Variants of a minibinder against a PRD domain-containing protein

The target was a PRD domain-containing protein from Bacillaceae.

Target sequence: MKLEEYIERLRILLEQEVITTKSYEVALEAYNELLKVLNKTEVTQAEMLFTHLPMALTRINNEYIVEGPVKEIVDEIMNSKHFAIAKSQVDIIEENWGNVLPQGEKDFLYLHYTTVLDLNL

Starting binder sequence: MSERNRIVNKAALEAFKEFIRLVSGYPVSLRKMLIRAGLQILMQDVGEYLSKETVNELIRMHDEQMKKN

Predicted complex (target, then binder):
Amino acid sequence: MKLEEYIERLRILLEQEVITTKSYEVALEAYNELLKVLNKTEVTQAEMLFTHLPMALTRINNEYIVEGPVKEIVDEIMNSKHFAIAKSQVDIIEENWGNVLPQGEKDFLYLHYTTVLDLNL
Amino acid sequence: MSERNRIVNKAALEAFKEFIRLVSGYPVSLRKMLIRAGLQILMQDVGEYLSKETVNELIRMHDEQMKKN
Repeated sequence: MKLEEYIERLRILLEQEVITTKSYEVALEAYNELLKVLNKTEVTQAEMLFTHLPMALTRINNEYIVEGPVKEIVDEIMNSKHFAIAKSQVDIIEENWGNVLPQGEKDFLYLHYTTVLDLNL
Repeated sequence: MSERNRIVNKAALEAFKEFIRLVSGYPVSLRKMLIRAGLQILMQDVGEYLSKETVNELIRMHDEQMKKN
């Protein structure tokens, strides 16, 4: 998915009030940060991550709490070869969000980032 | 179908197909757990925007993967 395709998707979701302006901005920045880490001009193999991210941020903004992944998945994420990079990307998202993200939401982001990084690095 | 719903239904199907490929190299038990979690996450994120046909196709893809050993 190219950057301009992602911007158009986010724009429609924002216009339809599915996501907030803050979620739009943070998700777009996260896409650009991943491009830097991958040293690429577009991100492939990340449709689940970039479908999830703006929805998760909007849930957090609306104080809607979801459970994180089951323990077995969390354990596998933390043993991932690229967990440190995944954590650094999520830390950037948290910084740009301006508040601590719920741990369950961060664990889902680690899941998505580790699966994308395992294929692209 | 609204422009929003058309986009979300297409994105969900492509996302889940791609995710199944992405995790295909993991050991069977982990792969199945990841695919189950992926469907759960996708339904939590966008389930209210999905058509019945899309939900049925996502479940069919999930169930097909659960049968593999």

All structures and outcomes were computed rather than measured, with binding effects judged by a model's interface score.

We begin with the binder mutation Leu22His, which ranked lower than the starting design. Leu22, on the binder's first helix, had rested against the target's Gln45, Thr115 and Leu119. The histidine variant could not be placed with confidence, so its contacts were unknown. A polar ring was probably a poor substitute for leucine beside the nonpolar side chain of target Leu119.

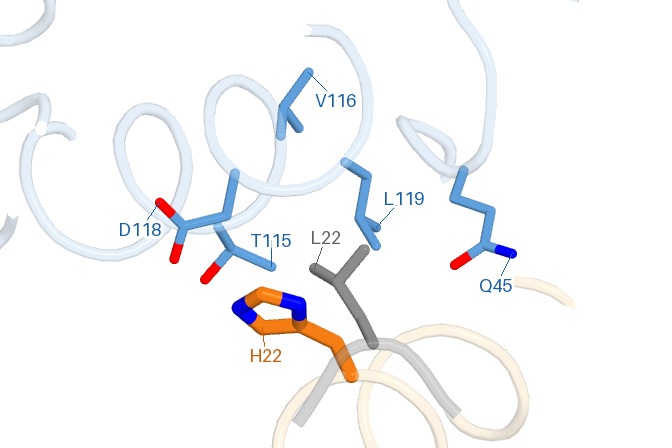
Leu22His is shown with the old side chain in gray, the new one in orange, and target Gln45, Thr115 and Leu119 among the residues in blue. Dashes in these pictures mark polar contacts in a single prediction; a bond that most other predictions lack is treated as absent in the text.

Round two tried Ala15Gly, on the same helix, and the predicted effect was negative. The alanine had touched target Glu47 and Met48, while the glycine variant gave no reliable pose. Glycine removes the methyl group and tends to loosen a helix, and either change could have contributed.

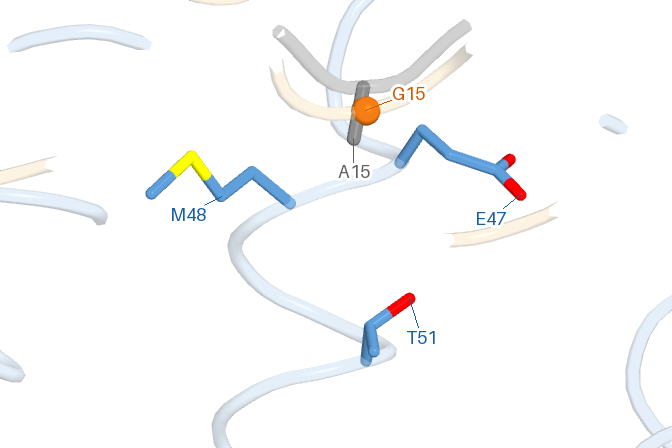
Ala15Gly is shown beside target Glu47, Met48 and Thr51.

In round three, Val8Met was far superior by the score and became the current lead. Valine, on the first helix, had only grazed target Leu13, whereas methionine lay against both Leu13 and Arg9. The longer, flexible side chain apparently covered surface that valine could not reach. Other contacts shifted too: binder Glu18 gained a hydrogen bond to the backbone of target Met48, while binder Tyr26 lost one to target Asp118.

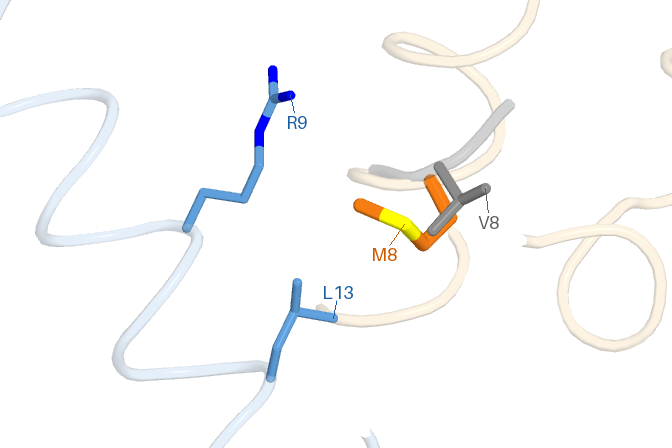
Val8Met is shown with target Arg9 and Leu13.

Next came Glu18Gln, which ranked about level with the current lead and was not kept. The glutamate, on the first helix, had hydrogen-bonded to the target backbone at Ala46, Glu47 and Met48. Glutamine retained the bonds to Ala46 and Glu47, suggesting that a neutral amide could do much the same job as the charged group.

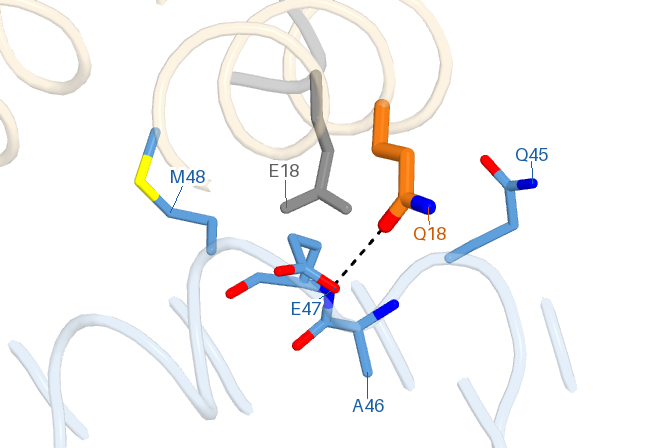
Glu18Gln is shown alongside target Gln45, Ala46, Glu47 and Met48.

Round five moved to the second helix with Ile41Val, and the score was essentially unchanged. Isoleucine had contacted target His52, Val66 and Phe108. Valine, shorter by a carbon, lost Val66 but still met both rings, so the extra reach seemed to matter little. The current lead kept its isoleucine.

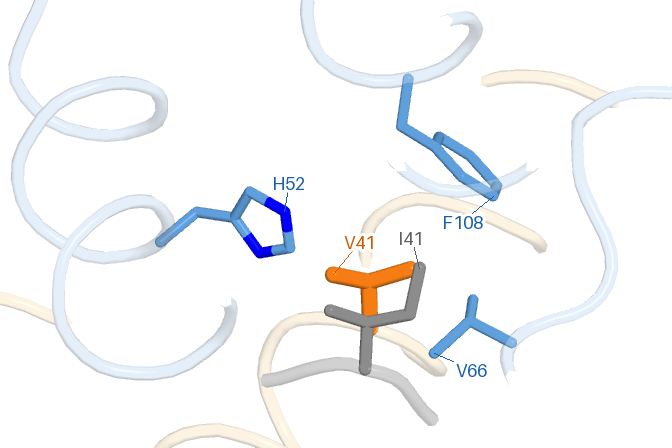
Ile41Val is shown among target His52, Val66 and Phe108.

With Leu42Phe, in round six, the design was expected to be a much weaker binder. Leu42, on the second helix, had sat against target Met48, and no dependable arrangement emerged for the variant. Both side chains are hydrophobic, so the likely difficulty was shape, with too little room for a broad, rigid ring.

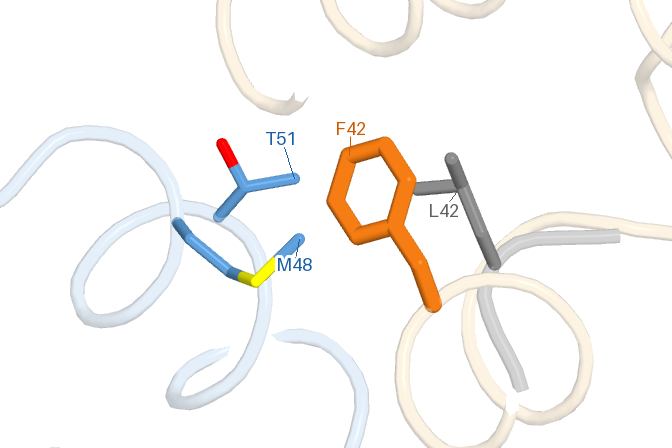
Leu42Phe is shown next to target Met48 and Thr51.

Round seven changed neighbors on the second helix, Asp45Leu/Val46His, and the predicted effect was strongly negative. Asp45 had formed a salt bridge with target Arg59 and a hydrogen bond with target His52, and both binder residues had touched target Met55. The model could not settle on a pose for the variant. Leucine cannot make those polar bonds, and histidine adds bulk and polarity, but this round could not separate their effects.

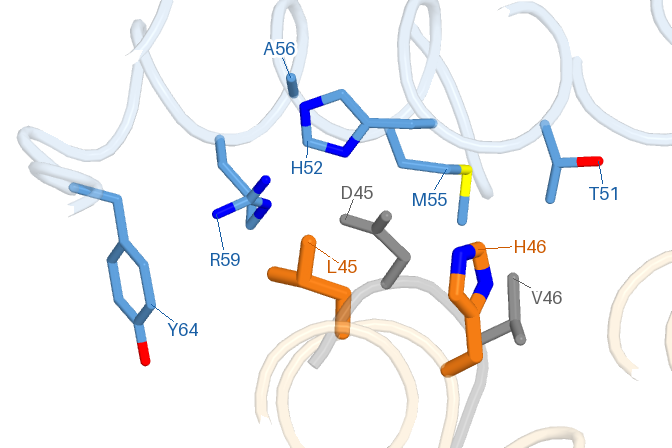
Asp45Leu/Val46His is laid onto the earlier design's pose, near target His52, Met55 and Arg59.

Asp45Asn, in round eight, ranked far lower than the current lead, and its placement on the target was uncertain. Asparagine is about the size of aspartate and can still form hydrogen bonds, but it carries no charge. That pointed to the salt bridge with target Arg59 as an important part of what the aspartate supplied.

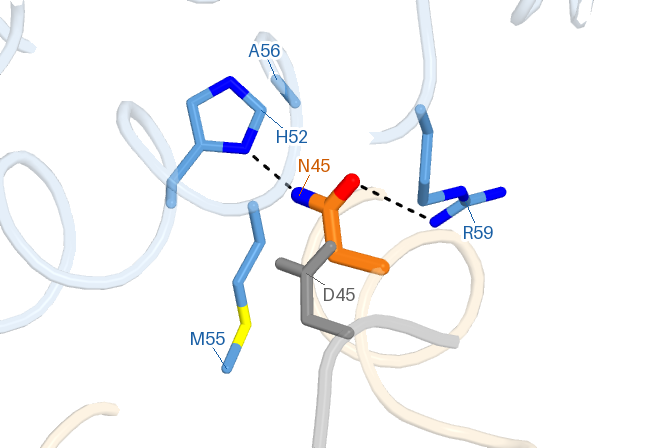
Asp45Asn is shown with target His52, Met55, Ala56 and Arg59.

Round nine combined Ile41Val/Tyr49Leu, and the pair was far inferior by the score. Tyr49, on the second helix, had leaned on target Val18, and the variant yielded no trustworthy contacts. Because Ile41Val alone had been tolerated, suspicion fell on the loss of the broad tyrosine ring, although an effect of the combination remained possible.

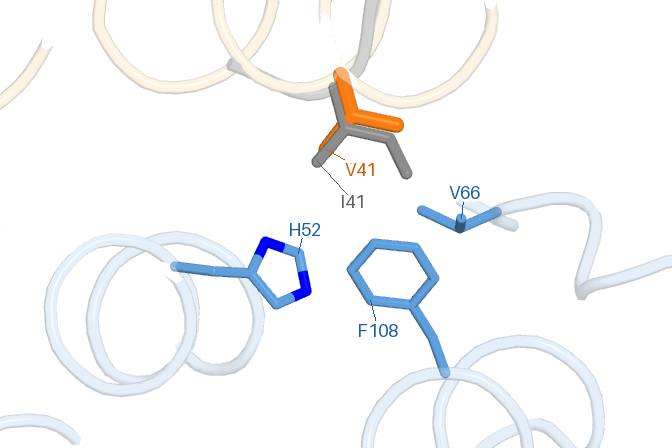
Ile41Val is shown near target His52, Val66 and Phe108, with the variant laid onto the earlier design's pose.

In round ten, Ile7Leu had a negative predicted effect. Isoleucine, on the first helix, had contacted target Arg9 and Ile12. Leucine kept both and added target Leu13, while farther away binder Tyr26 lost contact with target Leu111. The local contacts did not explain the decline, a reminder that touching more residues need not mean fitting better.

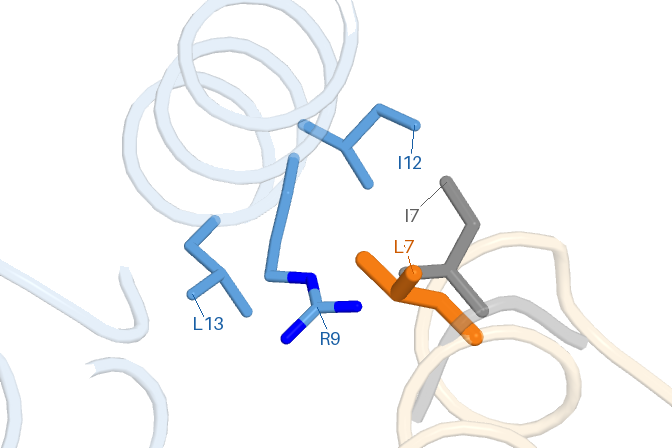
Ile7Leu is shown against target Arg9, Ile12 and Leu13.

Round eleven tested Asp45Thr, which was expected to make a much weaker binder. No convincing pose was found. Threonine offers a hydroxyl group but no charge to pair with target Arg59, and its branched side chain is less at home in a helix. Either feature might have disturbed the contacts around target His52 and Met55.

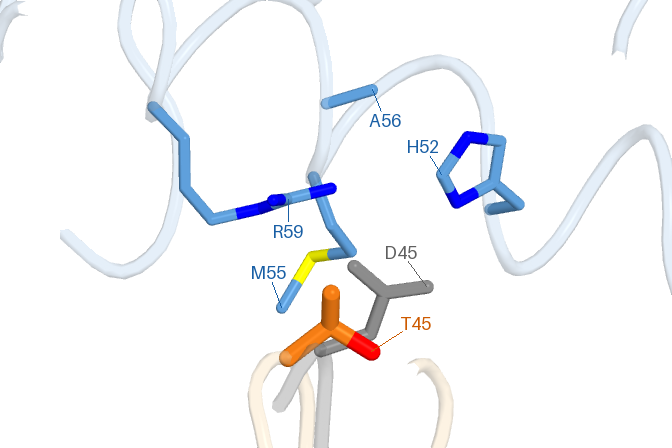
Asp45Thr is laid onto the earlier design's pose, beside target His52, Met55 and Arg59.

Phe19Gly/Asp45Glu followed in round twelve and ranked far lower. Phe19, on the first helix, had nestled among target Met48, Phe108, Leu111 and His112, and the variant could not be positioned reliably. Glycine removed that aromatic side chain entirely, while glutamate kept the charge at position 45 but lengthened its reach. Either could have been costly, so the round did not establish whether glutamate alone would serve.

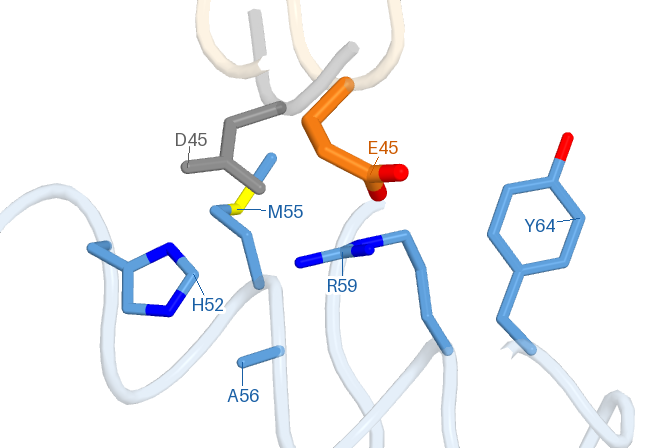
Asp45Glu is shown near target His52, Met55, Arg59 and Tyr64, with the variant laid onto the earlier design's pose.

Round thirteen brought Gln44Ile, and the predicted effect was strongly positive. Glutamine, on the second helix, had lain against target Arg59 and Tyr64. Isoleucine kept Arg59 and exchanged Tyr64 for Val66, a nonpolar loop residue that plausibly suited a hydrophobic partner. Elsewhere, binder Met8 reached target Met55, and binder Tyr26 regained its hydrogen bond to target Asp118. The current lead now carried Val8Met/Gln44Ile.

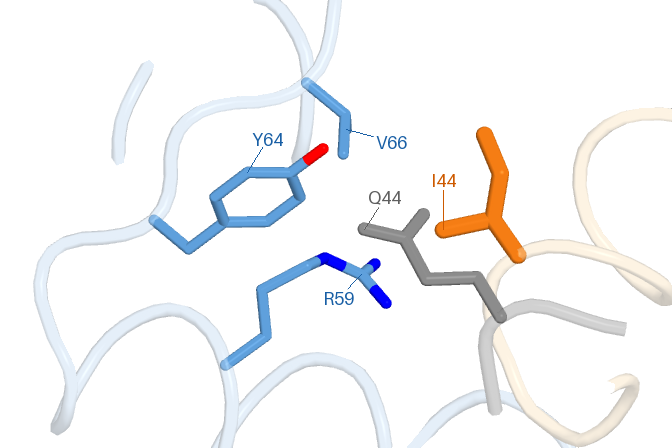
Gln44Ile is shown with target Arg59, Tyr64 and Val66.

Against that lead, Phe19Ser in round fourteen was far inferior by the score. Phenylalanine had pressed against target Met48 and Leu111, whereas serine scarcely reached Met48. The hydrogen bond from binder Tyr26 to target Asp118 also disappeared. A small polar residue presumably left this hydrophobic patch poorly covered, consistent with the earlier variant that had glycine here.

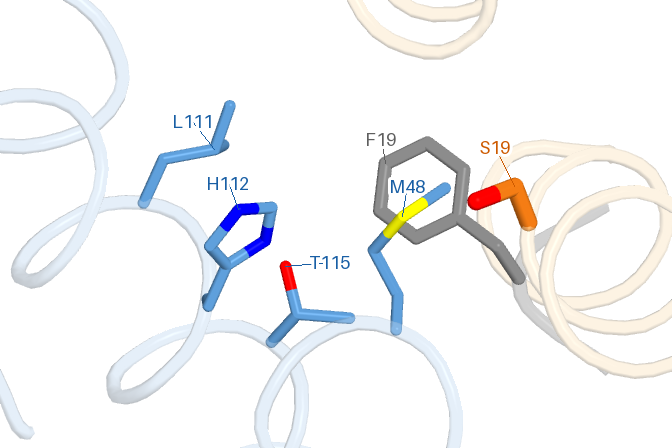
Phe19Ser is shown among target Met48, Leu111, His112 and Thr115.

Ala15Leu, in round fifteen, made no appreciable difference to the ranking, and the current lead stood. Leucine preserved the contacts with target Glu47 and Met48 and extended to Thr51, while binder Glu18 lost a hydrogen bond to the backbone of target Gln45. There seemed to be room for a larger side chain, with no net predicted benefit from filling it.

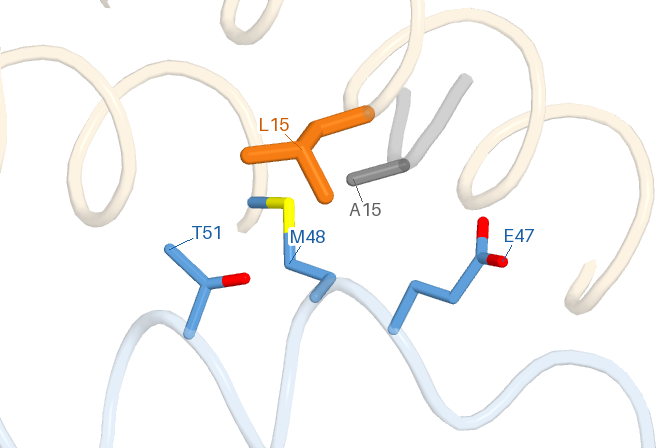
Ala15Leu is shown beside target Glu47, Met48 and Thr51.

In round sixteen, Ser29Lys had a roughly neutral predicted effect and was not carried forward. Neither serine nor lysine made a lasting contact with the target from this spot on the second helix, which probably explained why the added charge mattered so little.

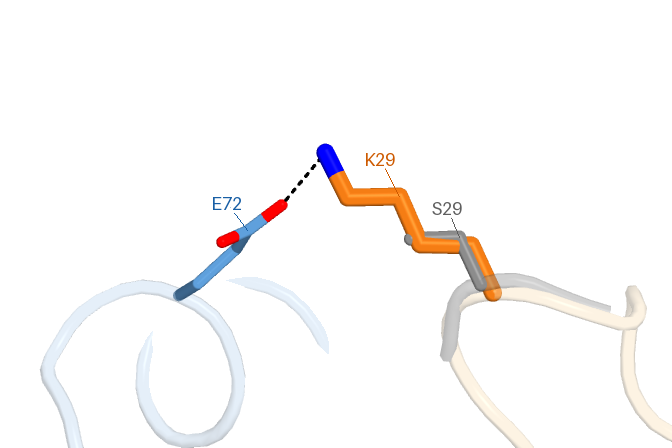
Ser29Lys is shown with target Glu72.

Round seventeen paired Ala15Leu/Ile41Ser, which ranked higher and became the current lead. Leu15 again touched target Glu47, Met48 and Thr51. Where Ile41 had simply rested against target His52 and Phe108, serine kept the Phe108 contact and formed hydrogen bonds to target His52 and His112. Since Ala15Leu alone had been neutral, the gain probably came from the serine, though it was never tested without Leu15. Its hydroxyl offered the histidines a polar partner that neither isoleucine nor valine could provide.

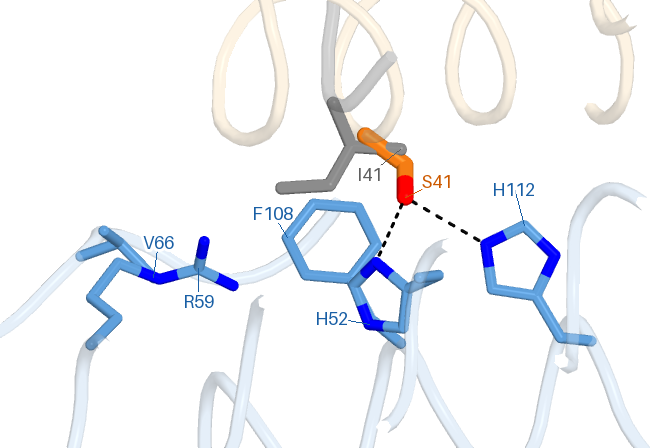
Ile41Ser is shown among target His52, Val66, Phe108 and His112.

Phe16Tyr, in round eighteen, scored about the same as the current lead and was not retained. Phenylalanine, on the first helix, had only brushed target Met48, and tyrosine made no persistent contact. The added hydroxyl apparently found no partner on the target.

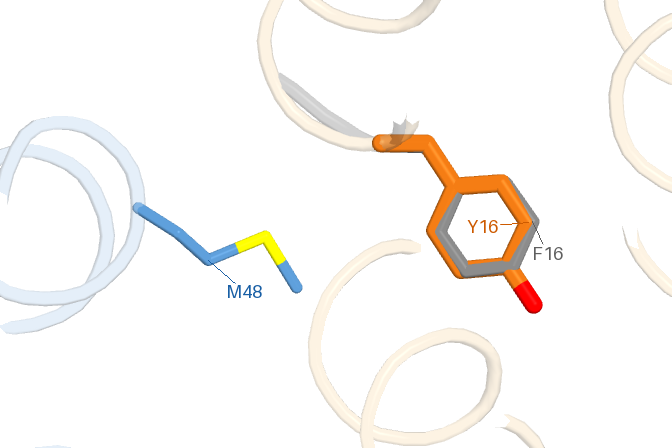
Phe16Tyr is shown near target Met48.

The best design overall carried Val8Met/Ala15Leu/Ile41Ser/Gln44Ile. It ranked far higher than the starting design, and its interface was predicted with confidence.

Final binder sequence: MSERNRIMNKAALELFKEFIRLVSGYPVSLRKMLIRAGLQSLMIDVGEYLSKETVNELIRMHDEQMKKN

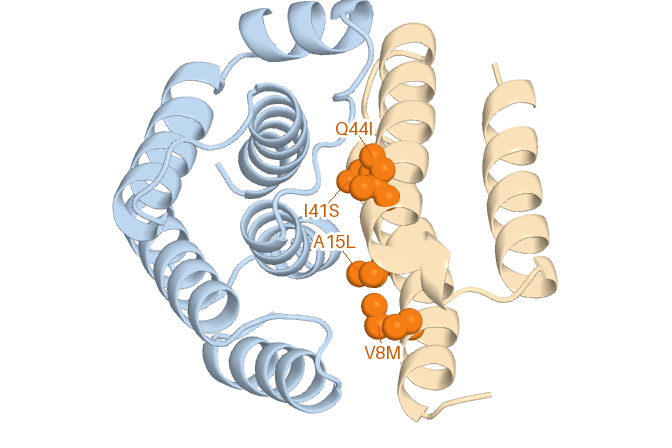
The whole final complex is shown with the target in pale blue, the binder in pale orange, and the side chains that differ from the start as orange spheres.

So what did this target want from a binder? Along the binder's first helix, the predictions favored hydrophobic side chains with enough reach: methionine at position 8 against target Leu13, Val18 and Met55, phenylalanine at 19 against target Met48 and Leu111, and leucine at 22 against target Thr115 and Leu119. Isoleucine was preferred to leucine at 7. Position 15 accepted alanine or leucine, and position 18 glutamate or glutamine.

Along the second helix, the predictions favored a mixture of polar and nonpolar residues. Aspartate at 45 paired with target Arg59 and His52, and isoleucine at 44 met target Val66 and Phe108. Serine at 41, introduced together with Leu15, bonded to target His52 and His112. Leucine was preferred at 42, and the binder's Val46 and Tyr49 seemed worth keeping, although each was changed only as part of a pair.

The changes to avoid, by these predictions, were removing the charge at binder position 45, shrinking Phe19, or placing phenylalanine at 42, histidine at 22 or glycine at 15. The favored design covered the target's nonpolar patches with well-fitting side chains and offered polar partners to its histidines and Arg59.